# Editing a minibinder against Rhodotorula topoisomerase I damage affected protein 2

The target is topoisomerase I damage affected protein 2 from Rhodotorula, or possibly one domain of it, and the binder is an 87-residue miniprotein. Every structure and binding change here is computed, and none has been checked by measurement.

Target: MLSGSRSPPLSDNSHSPTAASAAASPKPRRDFNAELLRPYLKRLLGAPQITGAVWERDADVLGKRAEEMAGEVKRRMVDLEPAGYKYLCQVSVAERGPGVRGGGAGRAFLSAFWDPTSDVCVSEVYQNDSVVVTILAVAIRIQY

Starting design: MEREFKVNGFIITVVDLEVTPDEAAFEVIVEGEDGSVYLAVFYKDLENPEVSFEEDPESVKTASPQAKTYGYQFGQIMIQYKLEEVQ

Predicted starting complex, target first:
């Protein structure tokens, strides 16, 4: 019984130049700190259902789990920052094929080149000899 | 409209193709640190339950599996983003 796939409200679609609120300071900085999410992503990927996964045996169950994980990540992002962002998450499960080499945890960067409306993402990757599971979480700022 | 993301050494560019109001279509470009490029177009109209996509076959030959994964993930995410914006 998970909370539903409720998205944050998208009511922060204010029109006009950012100077429209000159009498009050601009909205407080509400930067989404993606690095606060990363330990949670690592914990999800460290669960025995993921780390013990074998593609041939587990693919269907992992697909269902990936959908659940995406919802759990979105809910966590909302809990971390309830307003100002639209949150999206996708979890991918793939078979590790003969041409898939290497591994290692994925790492996302907070984008310093983005203007105040720019997006933030974080990703973690788990793989073993049989599967690759990639979590991608994205926060898109709601402001014009 | 174009958005840029950076993750794990990849640079992802997502271009809203601005088709009709009833559709969401995005071009997704994933550049690896080695200069390789994955390219795909993602599409969904509001009546269909599924997202479709078409990969550029030349780009698929050189893209790493992780580049394809991010391409697919960003394509799906941006389609979902657009659909929720319309609602």

The binder lays its second helix and first strand against the target's strands. From the helix, Y70, F74, I77, M78 and Y81 cover a largely nonpolar stretch that includes the target's L88, C121, L136 and I140, while Q73 hydrogen-bonds to Q90 and T134. From the strand, F5 and V7 meet the target's C121, and R3 forms a salt bridge with its D119.

## 1. F74M

With F74M in the second helix, predicted affinity rises. The phenylalanine lay against the target's C121 and L136; methionine keeps L136 and trades C121 for V138. A flexible, nonpolar chain may fit this patch more easily than a rigid ring. This variant becomes the working design.

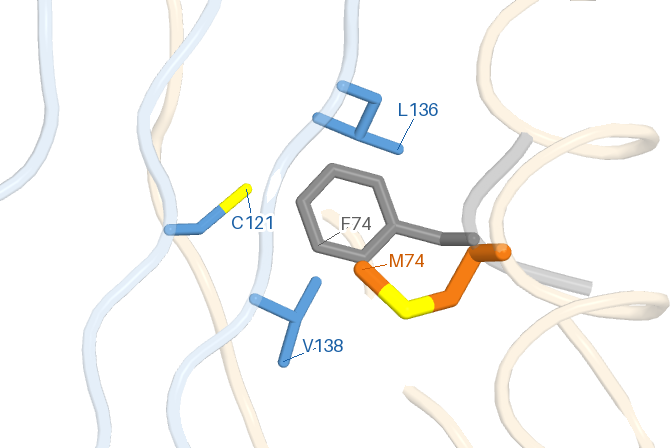
F74M beside the target's C121, L136 and V138, with the old side chain gray, the new one orange and target residues blue. Throughout, dashed lines are the polar contacts of just the one model drawn; some don't hold up in repeat predictions, and the text doesn't count them.

## 2. R3Q

R3Q, on the first strand, sends computed binding sharply down. Arginine paired with the target's D119, whereas neutral glutamine finds no lasting partner. The binder also moves, and its M74 loses the target's L136. The salt bridge probably helps position the whole interface, so R3 stays.

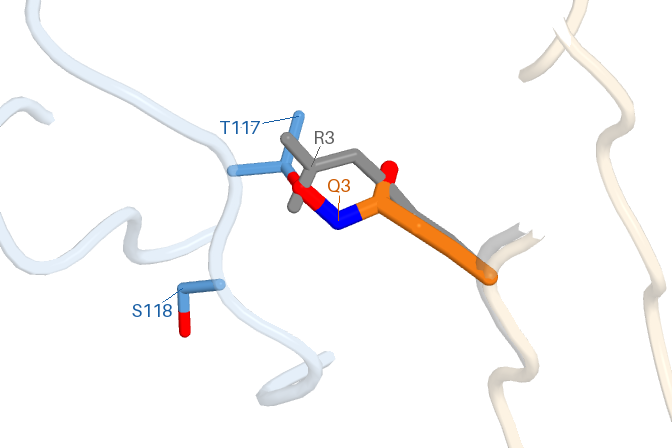
R3Q near the target's T117 and S118, with the old binder overlaid on the new pose.

## 3. Q80E

Predicted affinity is essentially unchanged by Q80E. Both side chains rest against the target's L88, and glutamate adds a salt bridge to the target's K74. An exposed charge pair may only repay the cost of shedding water. The working design keeps Q80.

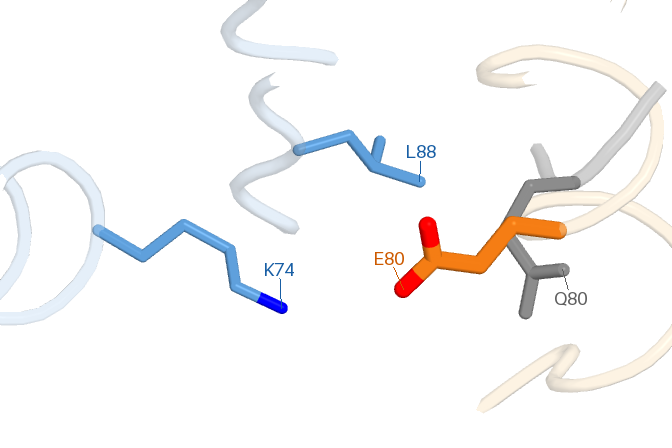
Q80E with the target's K74 and L88.

## 4. Y81W

Y81W, late in the second helix, lowers predicted affinity. Tryptophan meets the same target residues as tyrosine, K86, L88 and I140, so the contacts alone do not explain the drop. The binder does settle differently, perhaps to accommodate the larger ring. The edit is dropped.

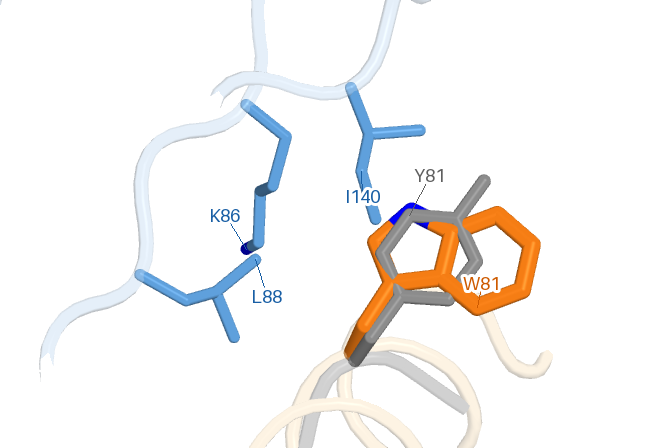
Y81W with the target's K86, L88 and I140.

## 5. F5G

Computed binding goes down steeply with F5G. In the working design, this first-strand ring sits against the target's V120, C121 and V138. Glycine only grazes A112 and W114, and the binder changes position. Removing the side chain likely uncovers a nonpolar patch and loosens the strand, so F5 remains.

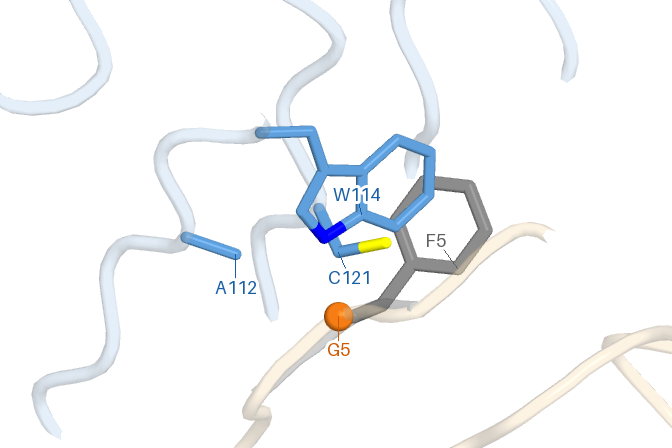
F5G with the target's A112, W114 and C121, the old binder superposed on the new pose.

## 6. K6L/N8L/Y70R

Under K6L/N8L/Y70R, predicted affinity falls a long way, and the binder cannot be placed reliably. Previously K6 touched the target's L110, and N8, in a loop, brushed G106, S123 and V125. Y70 hydrogen-bonded to S123 and covered T134 and L136. Replacing that ring with a charge is a plausible cause, but the edits cannot be separated. None is kept.

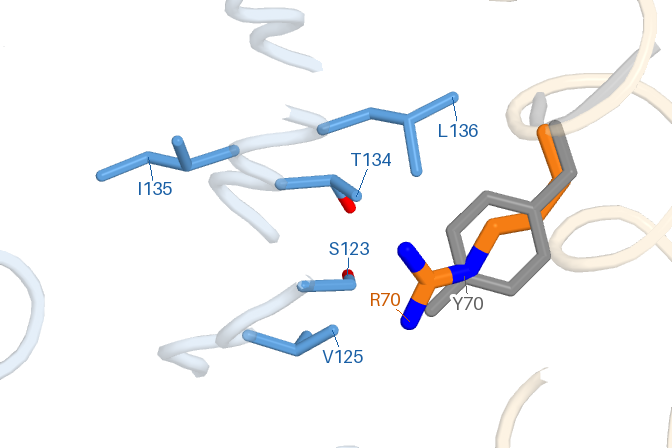
Y70R placed on the earlier pose, near the target's S123, T134 and L136.

## 7. G9F/Y70T/Y72M

G9F/Y70T/Y72M takes computed binding far down, leaving no trustworthy model of the complex. The binder's G9 had no regular partner, and Y72 only skimmed the target's Q90. Threonine may be too short to replace Y70 against the target's S123, T134 and L136, though losing a loop glycine could also strain the fold. The working design stands.

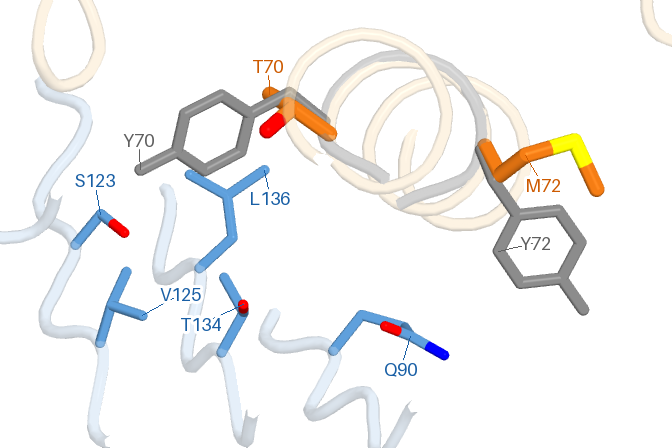
Y70T and Y72M on the earlier pose, with the target's Q90, S123, T134 and L136.

## 8. I77L

Predicted affinity falls with I77L, midway along the second helix. Leucine retains the target's L88, C89 and Q90 but lets go of L136 and V138. As the binder repositions, its Q73 loses a hydrogen bond to Q90 and gains one to S92, and its F5 picks up the target's D119. The two isomers branch differently, and isoleucine's shape seems the closer match. I77 stays.

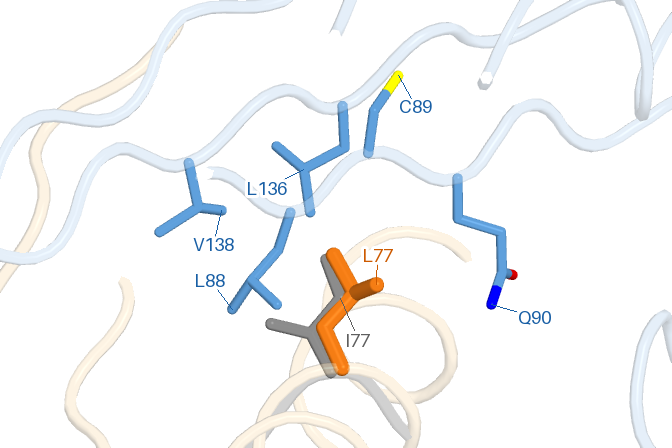
I77L with the target's L88, C89, Q90, L136 and V138, the old binder overlaid on the new pose.

## 9. Y81N

Y81N brings a large fall in predicted affinity. Asparagine still reaches the target's K86, L88 and I140 and adds hydrogen bonding to K86, but the binder sits differently. A small polar group probably covers these side chains poorly. Taken with Y81W, this suggests a site suited to a ring of tyrosine's size, and Y81 is retained.

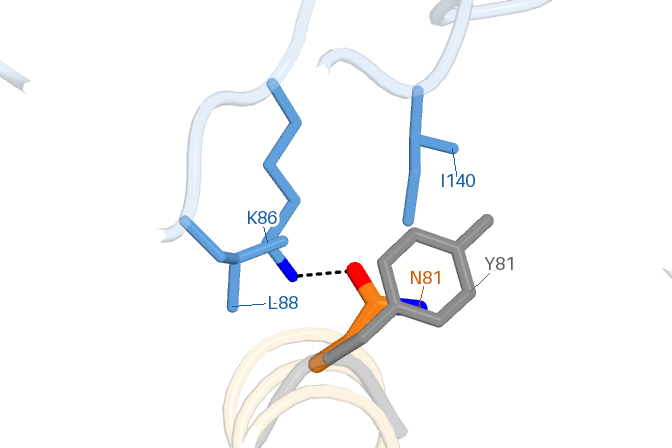
Y81N with the target's K86, L88 and I140.

## 10. M74E

With M74E, computed binding goes down heavily, and no dependable binding mode emerges. Methionine lay against the target's L136 and V138. Glutamate would bury a charge beside side chains that cannot compensate it, which likely explains why it fares so much worse than methionine or phenylalanine. M74 stays.

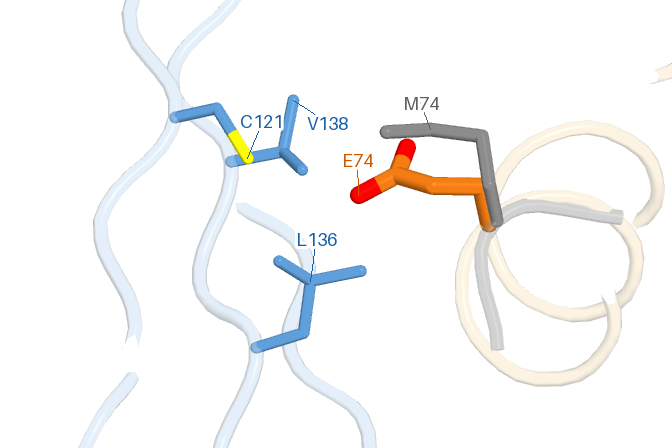
M74E placed on the earlier pose, beside the target's C121, L136 and V138.

## 11. K6R/Q73L/M74F

Predicted affinity falls sharply for K6R/Q73L/M74F. Binder position 6 moves from the target's L110 to W114. L73 keeps glutamine's neighbors but cannot reproduce its hydrogen bonds to Q90 and T134, and F74 holds L136 without V138. The binder shifts, its Q76 gaining the target's Q90 and its P65 leaving V100. The missing hydrogen bonds may add to the cost of undoing F74M. The set is discarded.

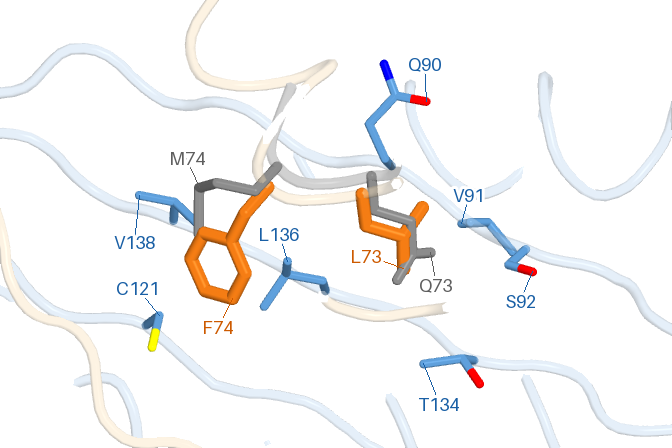
Q73L and M74F with the target's Q90, S92, T134, L136 and V138.

## 12. E4K/Y72N/Q76K

Computed binding goes up with E4K/Y72N/Q76K. On the strand, K4 lies against the target's W114, whereas E4 in the working design only brushed L110. On the helix, K76 makes fuller contact with the target's Q90 than Q76 did, and N72 gives up tyrosine's faint touch there. The binder's P65 loses the target's V100. Lysine's long chain may suit these flanking sites, but no single edit can be credited. All three enter the working design.

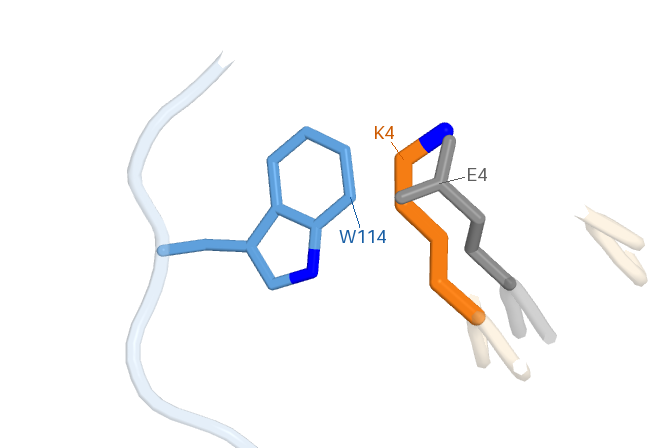
E4K with the target's W114.

## 13. K6D/Q73M/M74E

K6D/Q73M/M74E cuts predicted affinity severely, and the binder's placement becomes uncertain. The edits replace the lysine against the target's L110, the glutamine bonded to Q90 and T134, and the methionine over L136 and V138. M74E alone was already very damaging, so little can be learned about its companions. None carries forward.

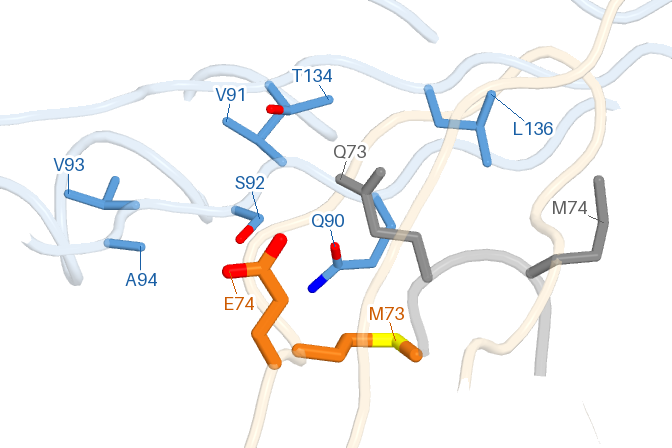
Q73M and M74E on the earlier pose, with the target's Q90, S92, T134 and L136.

## 14. F5L/K6R/M78R

For F5L/K6R/M78R, computed binding goes far down, with no credible docked arrangement. F5 had spanned the target's D119, V120, C121 and V138, K6 met L110, and M78 met I140. Leucine may underfill the ring's site, and arginine at 78 would bring a charge to a nonpolar contact. Either could contribute, and the set is left behind.

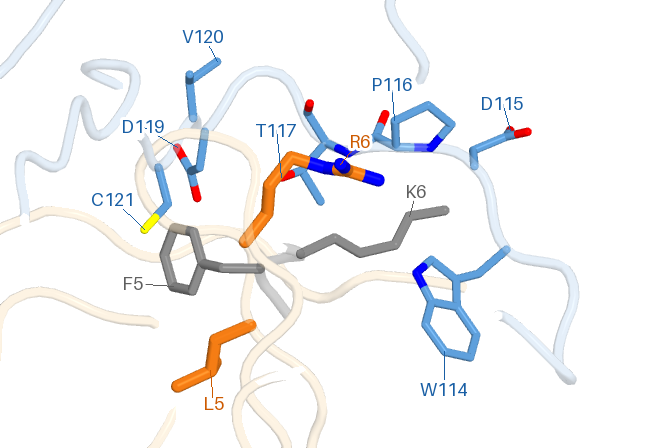
F5L and K6R on the earlier pose, with the target's W114, D119, V120 and C121.

## 15. F5E/F10L/Q66E

Predicted affinity falls steeply after F5E/F10L/Q66E, and the complex cannot be modelled with confidence. The binder's F10, on the second strand, had no consistent target contact, and Q66 only grazed the target's V125 and T134. F5E is the likeliest cause, though untested alone, since it puts an acid on a nonpolar patch beside the target's acidic D119. The working design is unchanged.

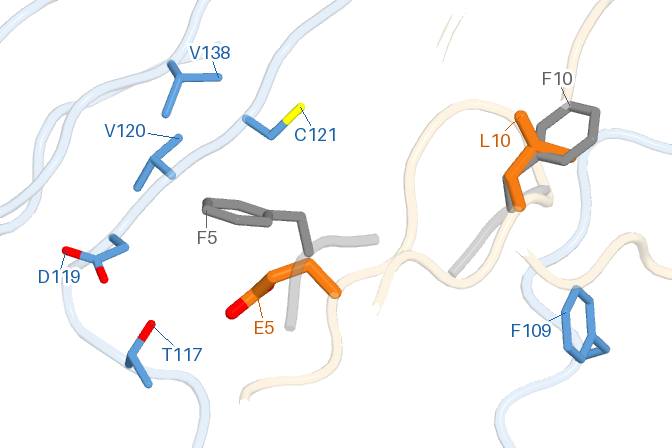
F5E and F10L on the earlier pose, with the target's F109, D119, C121 and V138.

## 16. Q73N

Q73N sends computed binding down. Glutamine hydrogen-bonded to the target's Q90 side chain and to the backbone of Q90 and T134. Asparagine still touches Q90 and L136 but bonds to S92 instead. Being one carbon shorter, it probably cannot span the original partners, so Q73 stays.

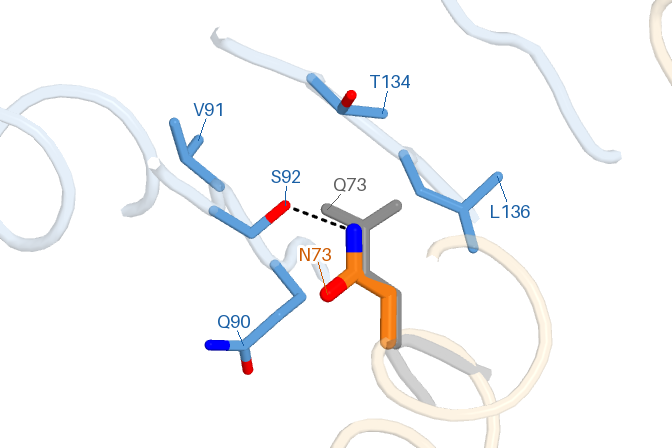
Q73N with the target's Q90, S92, T134 and L136.

## The final design

The best design is variant 12, which carries E4K/Y72N/F74M/Q76K. Its predicted affinity is far above that of the start, and its interface is modelled with confidence.

Final design: MERKFKVNGFIITVVDLEVTPDEAAFEVIVEGEDGSVYLAVFYKDLENPEVSFEEDPESVKTASPQAKTYGNQMGKIMIQYKLEEVQ

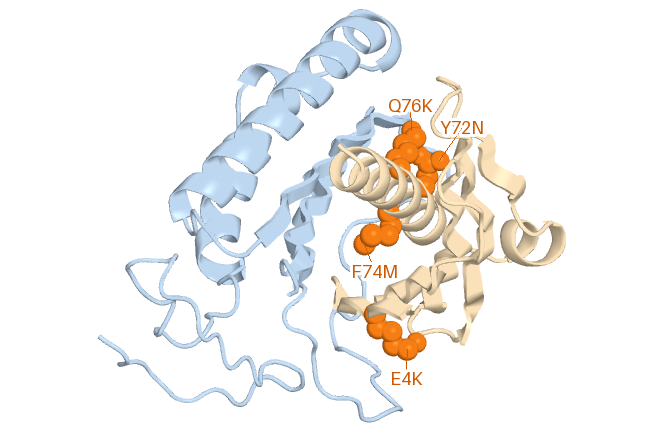
The final complex, with the target pale blue, the binder pale orange and the side chains changed from the start as orange spheres.

## What this target wants

The predictions favor closely fitted nonpolar side chains over the target's strands: phenylalanine at binder position 5 against C121 and V138, methionine at 74 and isoleucine at 77 over L136 and V138, and tyrosine at 81 against K86, L88 and I140. Y70 and M78 also look worth keeping, though they were changed only alongside other edits.

Among polar contacts, the predictions favor arginine at binder position 3 for the target's D119, and glutamine at 73, long enough to bond with Q90 and T134. Lysines at 4 and 76 are favored as a package with N72.

The changes to avoid are stripping the side chain from position 5, burying an acid at 74, neutralizing 3, shortening 73, and altering the shape or size of 77 or 81. Added polar contacts, as at 80 and 81, bring no predicted gain here.